Side-chain replacements in a minibinder against a bacterial EF-hand domain-containing protein

The target was a bacterial EF-hand domain-containing protein: MIDYTKFDVMFMDEVIASVDLKPEGSDKPYVINYIKGFNKQFSPDSEGYITKEELERWLKWRVFPSTRVNAKELLAKLGLNNYNRWAIVRKTHGVMADDEIWIRFKGETLKHRDVTLRKYLYYPEEA

The starting design was an 81-residue minibinder: MSEEYKDLTKEDIEKIAKELIKEYLKENGEEDEIEEVINELKKELKDAESAFKFLNDKFNSDILMAHFLSKLDKAKEKKKQ

Computed backbone of the complex, before any changes:
Amino acid sequence: MIDYTKFDVMFMDEVIASVDLKPEGSDKPYVINYIKGFNKQFSPDSEGYITKEELERWLKWRVFPSTRVNAKELLAKLGLNNYNRWAIVRKTHGVMADDEIWIRFKGETLKHRDVTLRKYLYYPEEA
Amino acid sequence: MSEEYKDLTKEDIEKIAKELIKEYLKENGEEDEIEEVINELKKELKDAESAFKFLNDKFNSDILMAHFLSKLDKAKEKKKQ
Repeated sequence: MIDYTKFDVMFMDEVIASVDLKPEGSDKPYVINYIKGFNKQFSPDSEGYITKEELERWLKWRVFPSTRVNAKELLAKLGLNNYNRWAIVRKTHGVMADDEIWIRFKGETLKHRDVTLRKYLYYPEEA
Repeated sequence: MSEEYKDLTKEDIEKIAKELIKEYLKENGEEDEIEEVINELKKELKDAESAFKFLNDKFNSDILMAHFLSKLDKAKEKKKQ
């Protein structure tokens, strides 16, 4: 059973943060950073919480913008009728061409090789 | 999306959407708006797709939509039992 409200932020096959969108007793997302300084994705407070605004700003970097010329075509390829970053990220896993960061939802067993847009670049012997 | 949640009744979807609307408006100090927004939802609601569109257009919140989809997923799973 995949729980889409809990996910790991991945750098290739390394877990660098974990996010809980629905933590008990709080309306703010909860974050654990596993890597300090290097590839740090979030700046949680002393109790581990980030604002919803910080999460939404981070999410903007993980999906194509709504203003992209071919956005309607991209949505159609994903089987979506409306632009929503969360609906998109559930399908793309937040993979972008410019980096190795992606989202693995709780219960998924995916590897970077399964989701990358540039398999020939990172895994040429598997092509 | 409507195929993925086709086994959910309009009543199931309405309950989920109303719960989220109440929580969101209370959190933002807009409790006075709850009844009006729920009435608007009832006019537009037919299935999961129309509920998604309503919430997405009305609130423009990624986190709200994450919770909506999560609750739909959980409701779908309960129907299997």

All structures and binding outcomes here were computed by a structure prediction model, and none was measured experimentally.

The first step changed binder glutamate 77, which lay against target Met1, to alanine. Predicted binding was unchanged, and the starting design remained the running best. Ala77 only grazed Met1, suggesting that this contact contributed little.

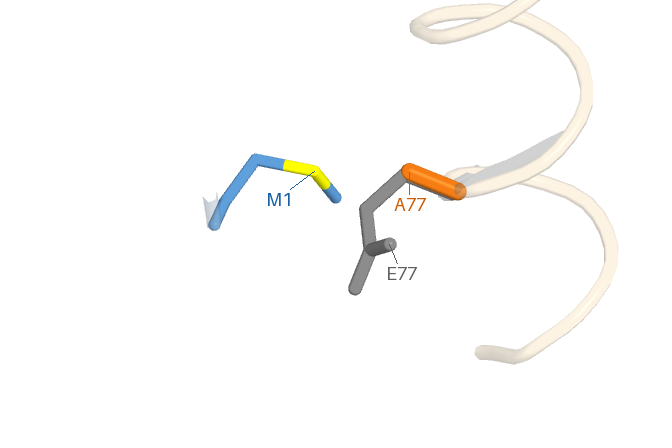
Glutamate 77 to alanine beside target Met1, with the old side chain gray, the new one orange and target residues blue. In every panel, a dashed line is a polar contact in that particular model; some don't hold up in repeat predictions, and the text doesn't count them.

Step 2 changed glutamate 4 and aspartate 62 to phenylalanine. Glu4 had grazed target Arg90, while Asp62 had touched target Glu56 and Leu59 and formed a salt bridge with Arg85. The variant came out far behind in the prediction and could not be placed reliably. Losing the bridge was a plausible cause, though neither replacement was isolated.

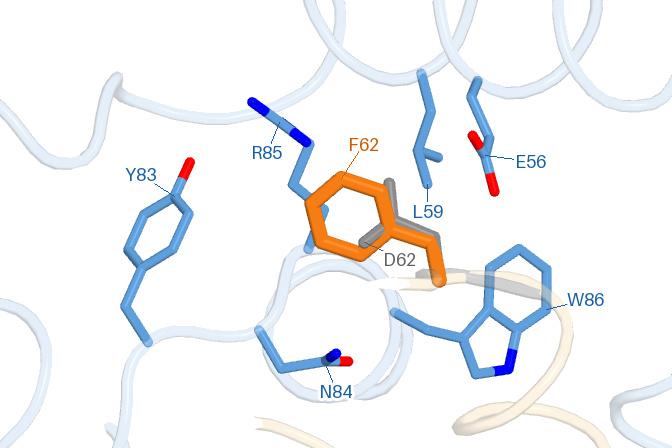
Aspartate 62 to phenylalanine, overlaid on the earlier pose near target Glu56, Leu59 and Arg85.

Step 3 changed aspartate 73 in helix 4, salt-bridged to target Arg90, to serine. Predicted binding was greatly reduced. No dependable binding arrangement emerged, suggesting that the charge pair helped anchor the helix.

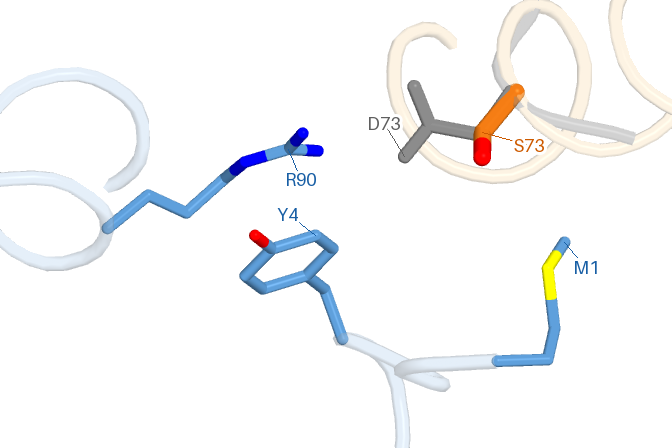
Aspartate 73 to serine, overlaid on the earlier pose near target Met1, Tyr4 and Arg90.

Step 4 combined asparagine 56 to leucine with aspartate 73 to methionine. Asn56 had hydrogen-bonded to target Asn84 and the Tyr83 backbone, and Asp73 had paired with Arg90. Predicted binding was sharply reduced, leaving the placement uncertain. Neither hydrophobic side chain could supply those polar interactions, so either might have been responsible.

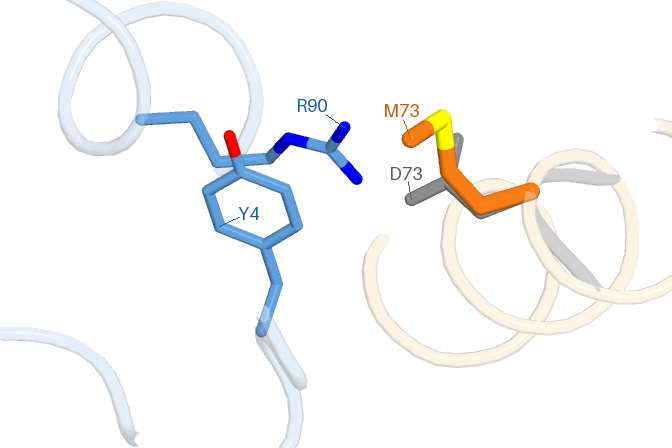
Aspartate 73 to methionine, overlaid on the earlier pose near target Tyr4 and Arg90.

Step 5 changed glutamate 4 and aspartate 73, both near target Arg90, to asparagine. This variant fell far behind in the prediction, with no reliable docking. Asparagine has aspartate's size without its charge, which pointed to the salt bridge, although position 4 could have contributed.

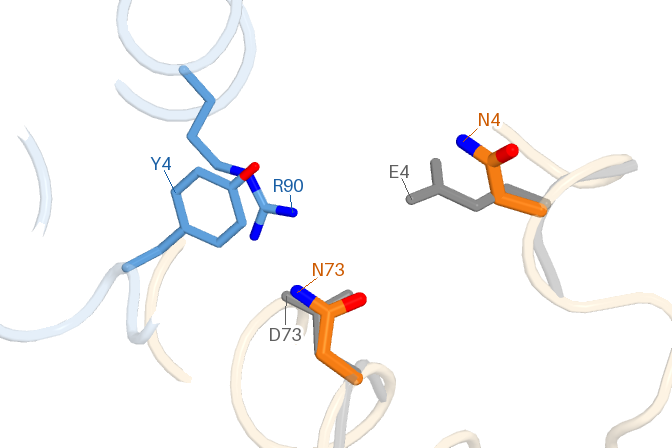
Aspartate 73 and glutamate 4 to asparagine, overlaid on the earlier pose near target Tyr4 and Arg90.

Step 6 paired glutamate 4 to aspartate with alanine 66 to tryptophan. Glu4 had brushed target Arg90, and Ala66 had rested against target Trp86. Predicted binding was greatly reduced, and the geometry was unresolved. Tryptophan may have crowded a space suited to alanine, but its effect was not separated.

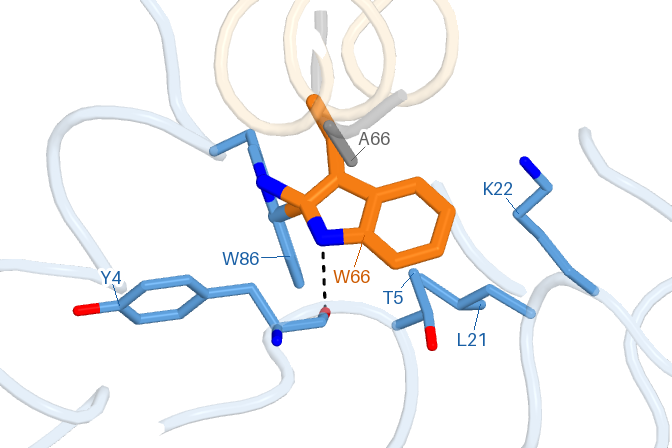
Alanine 66 to tryptophan near target Leu21, Lys22 and Trp86.

Step 7 changed histidine 67, which touched target Lys22, to arginine. The prediction put it far behind, without a trustworthy placement. A positive side chain beside the lysine was probably repelled.

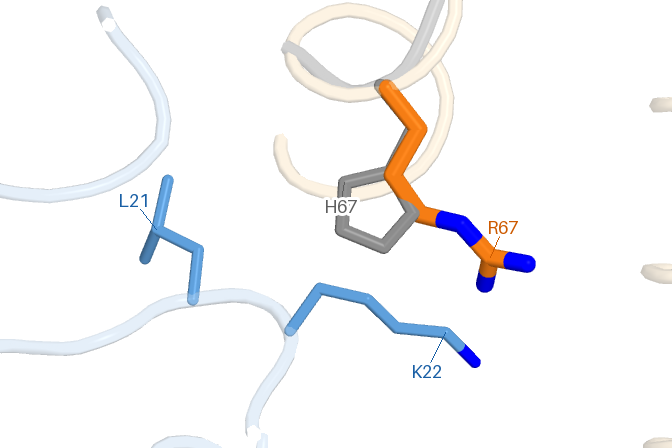
Histidine 67 to arginine beside target Leu21 and Lys22.

Step 8 changed serine 70 in helix 4, which scarcely reached target Thr5 and Arg90, to aspartate. Predicted binding was greatly improved, and this became the running best. Asp70 contacted Thr5 and formed a salt bridge with target Lys22, despite the nearby negative charge of target Asp3. These contacts may have steadied this particular design.

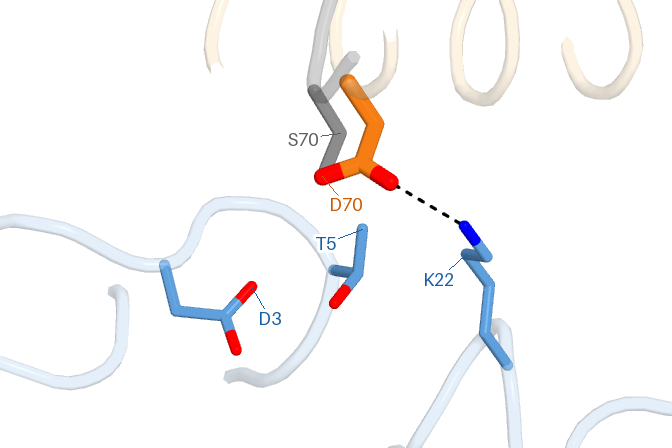
Serine 70 to aspartate among target Asp3, Thr5 and Lys22.

Step 9 changed serine 61, a loop residue hydrogen-bonded to target Glu56, to aspartate. Predicted binding was strongly reduced. Asp61 paired with target Lys52 but sat close to Glu56, while binder Glu27 lost its own bridge to Lys52 and binder Asp62 lost contacts with Glu56. Repulsion and competition for the lysine likely outweighed the new pair.

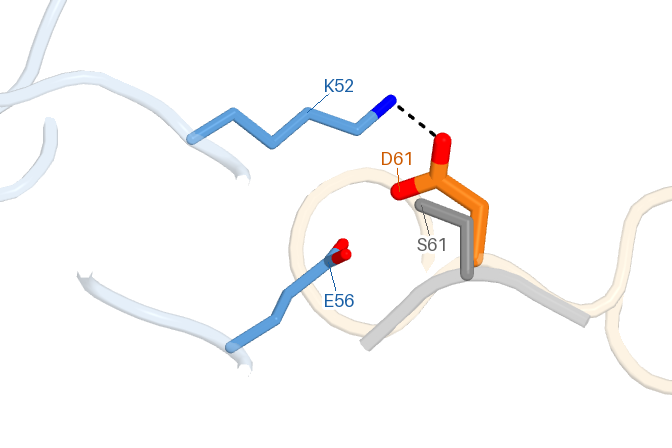
Serine 61 to aspartate beside target Lys52 and Glu56.

Step 10 combined asparagine 60 to aspartate with histidine 67 to phenylalanine. Asn60 had no persistent target contact, and His67 had touched target Lys22. The variant came out ahead in the prediction, and both replacements were carried forward. Phe67 lay against target Leu21 and Lys22, whereas Asp60 found no steady partner. Added hydrophobic packing was plausible, but neither replacement could be credited alone.

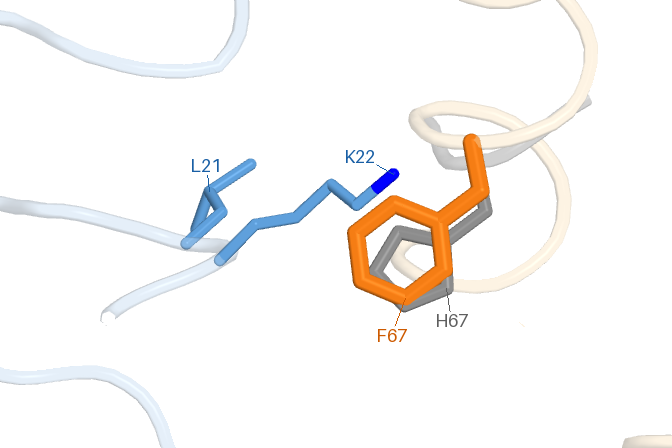
Histidine 67 to phenylalanine beside target Leu21 and Lys22.

Step 11 changed aspartate 73, still paired with target Arg90, to serine in the new running best. Predicted binding was reduced. Ser73 touched target Tyr4 and hydrogen-bonded to Arg90, and binder Ser61 and Ile63 lost contacts with target Glu56. A neutral hydrogen bond apparently could not replace the salt bridge, even with contacts gained elsewhere.

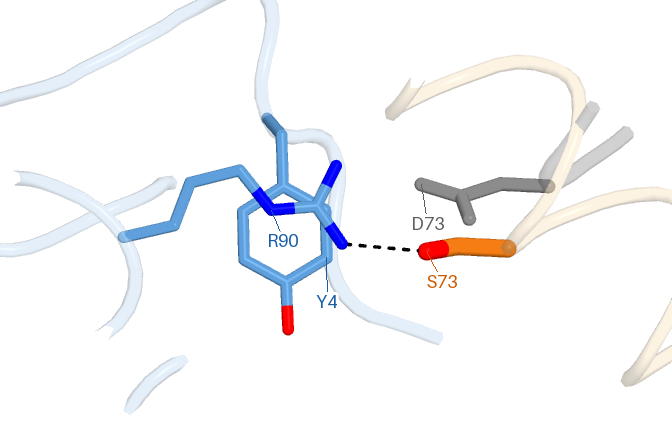
Aspartate 73 to serine beside target Tyr4 and Arg90.

Step 12 changed glutamate 49 in helix 3, hydrogen-bonded to target Asn81 and Asn82, to histidine. It finished far behind in the prediction. His49 still touched Asn81 but made neither bond, suggesting that these amides needed the carboxylate as an acceptor.

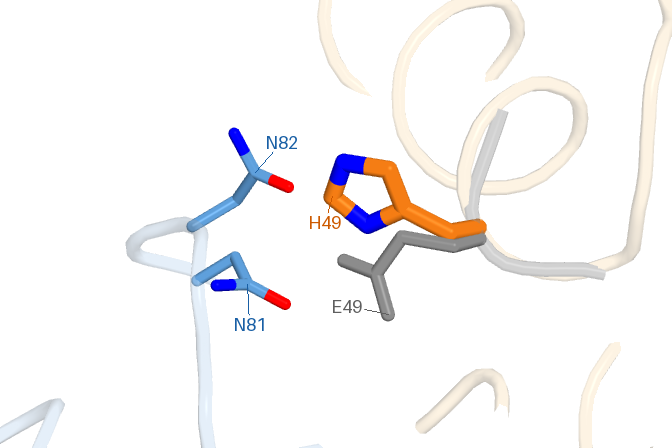
Glutamate 49 to histidine beside target Asn81 and Asn82.

Step 13 combined leucine 69 to glutamate with aspartate 70 to asparagine. Leu69 had rested on target Ala87 and Arg90, and Asp70 on Thr5. Predicted binding was reduced. Glu69 formed a salt bridge with Arg90 and Asn70 still touched Thr5, but binder Phe52 lost contact with target Asn82, Asn84 and Ala87. That lost packing may have mattered more, whichever replacement caused it.

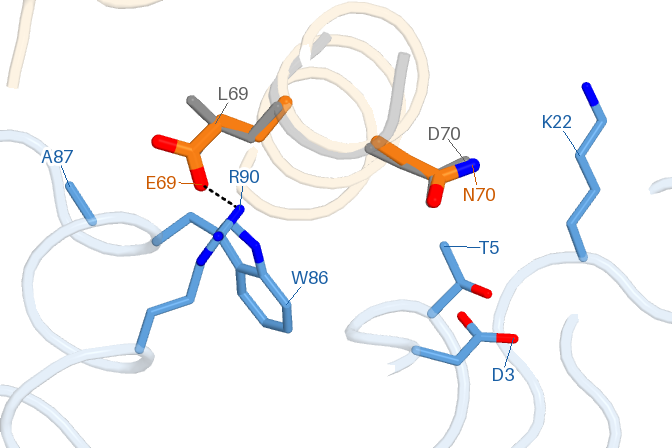
Leucine 69 to glutamate and aspartate 70 to asparagine near target Thr5, Ala87 and Arg90.

Step 14 changed only asparagine 56, hydrogen-bonded to target Tyr83 and Asn84, to leucine. Predicted binding was greatly reduced. Leu56 lay against target Asn82 and Asn84, but nonpolar contact seemed a poor substitute for hydrogen bonds to this polar loop.

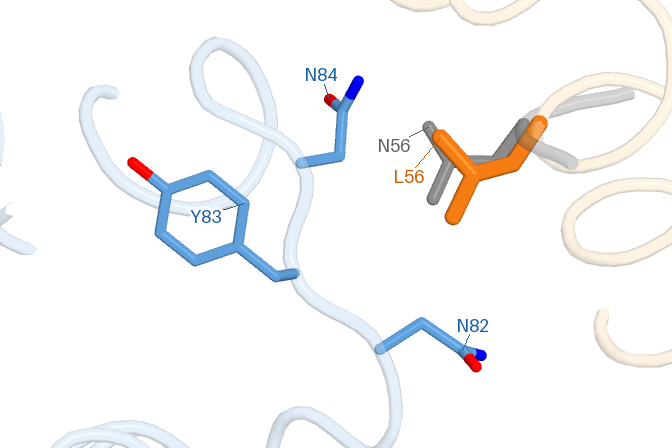
Asparagine 56 to leucine beside target Asn82, Tyr83 and Asn84.

Step 15 changed serine 61, hydrogen-bonded to target Glu56, to tyrosine. Predicted binding was improved, making this the running best. Tyr61 rested on target Lys52 and Glu56, while binder Asp62 traded packing against Glu56 and Leu59 for contact with Asn84 and a hydrogen bond to the Arg85 backbone. The broad ring probably covered both long side chains without adding charge.

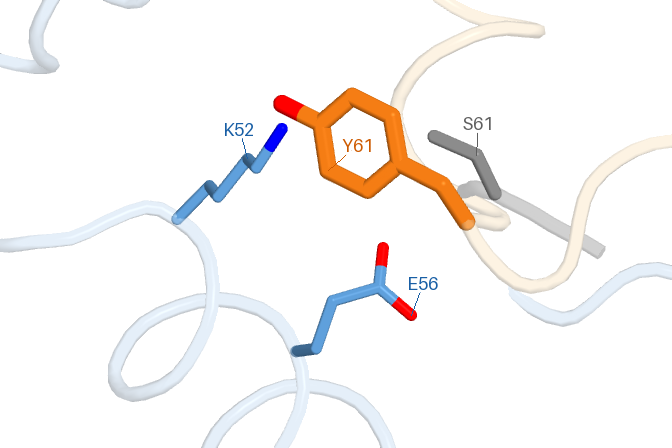
Serine 61 to tyrosine beside target Lys52 and Glu56.

Step 16 changed aspartate 32 in helix 2, which had no lasting target contact, to glycine. The prediction came out level, and the replacement was not kept. Gly32 also stayed clear of the target, which likely explained the result.

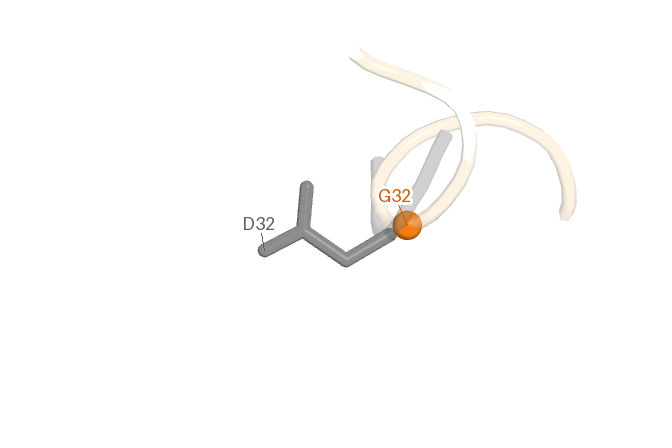
Aspartate 32 to glycine, with no target residue near enough to draw.

Step 17 changed tyrosine 61, lying against target Lys52 and Glu56, to histidine. The variant came out behind in the prediction. His61 hydrogen-bonded to Glu56, as serine had, but lost the packing, suggesting that coverage mattered more here than that bond.

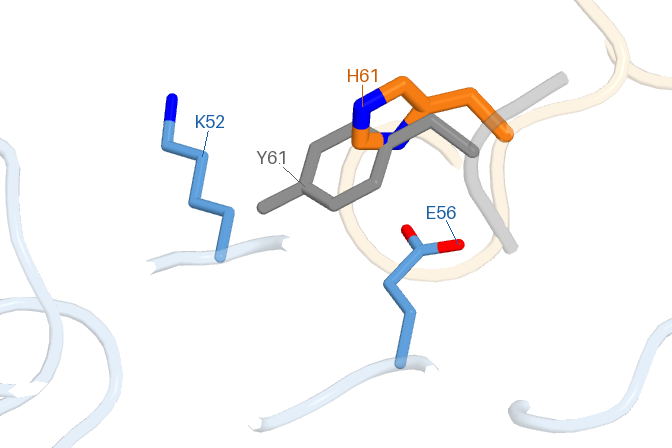
Tyrosine 61 to histidine beside target Lys52 and Glu56.

Step 18 changed aspartate 70, which touched target Thr5 and paired with Lys22, to alanine. Predicted binding was essentially unchanged, so Asp70 stayed. Ala70 only skimmed target Thr5 and Arg90, and binder Lys74 no longer sat near Lys22. Relief of repulsion there and at target Asp3 may have offset the lost bridge, but the contacts did not fully explain why aspartate had helped so much earlier.

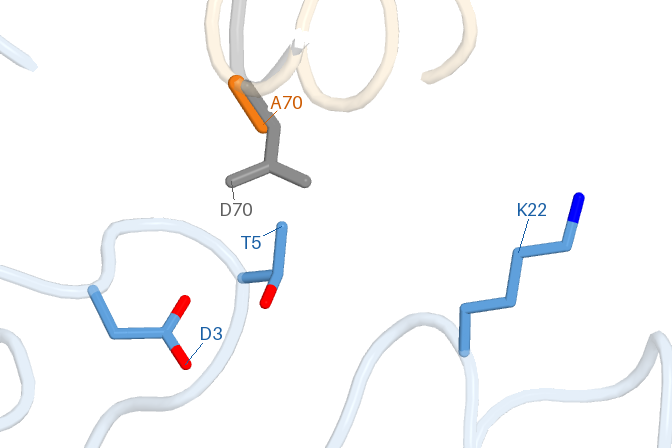
Aspartate 70 to alanine among target Asp3, Thr5 and Lys22.

Step 19 combined tyrosine 24 to tryptophan with asparagine 56 to leucine. Tyr24 had grazed target Lys52, and Asn56 had bonded to target Tyr83 and Asn84. Predicted binding was sharply reduced. Trp24 remained peripheral, and Leu56 touched only target Asn82. Given step 14, the lost hydrogen bonds were probably sufficient cause.

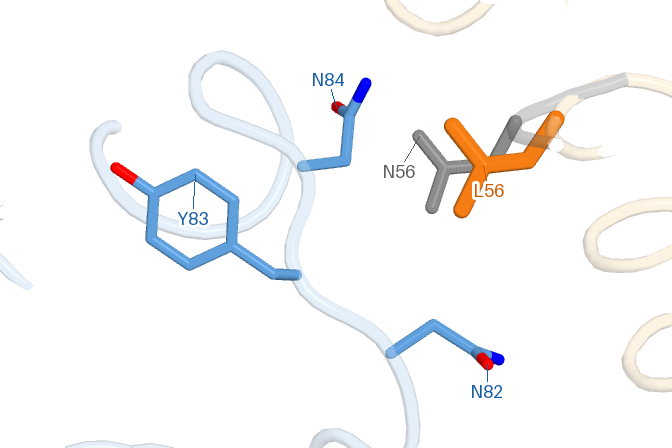
Asparagine 56 to leucine near target Asn82, Tyr83 and Asn84.

The overall best design came from step 15, carried Asp60, Tyr61, Phe67 and Asp70, and finished far ahead of the start in the prediction, with a confidently modelled interface. Its sequence was: MSEEYKDLTKEDIEKIAKELIKEYLKENGEEDEIEEVINELKKELKDAESAFKFLNDKFDYDILMAFFLDKLDKAKEKKKQ

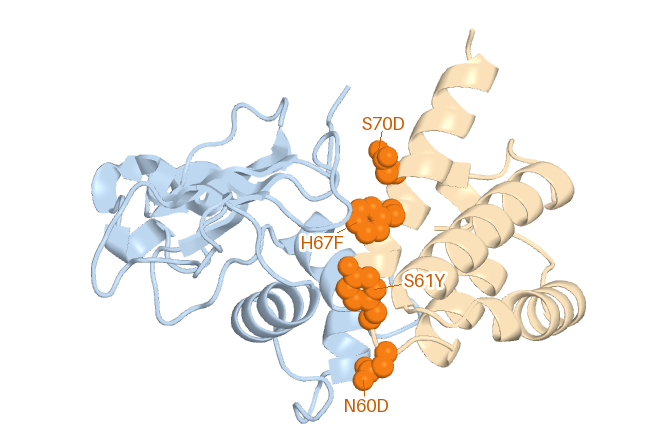
The final complex, with the target pale blue, the binder pale orange and side chains differing from the start as orange spheres.

Against this target, the predictions favored hydrogen-bonding side chains at binder Glu49 and Asn56, facing the target loop from Asn81 to Asn84, and an aspartate at 73, facing target Arg90. Binder Asp62 paired with target Arg85 and small Ala66 fitted against target Trp86, though neither was tested alone. A large neutral ring suited position 61, over target Lys52 and Glu56, and phenylalanine at 67 was favored together with aspartate at 60. At position 70, aspartate was preferred to serine, but alanine served about equally in the final setting.

The predictions argued against placing like charges beside target Lys22 or Glu56 from positions 67 and 61, neutralizing position 73, giving up the hydrogen bonds at 49 or 56 and, less certainly, adding bulk at 62 or 66.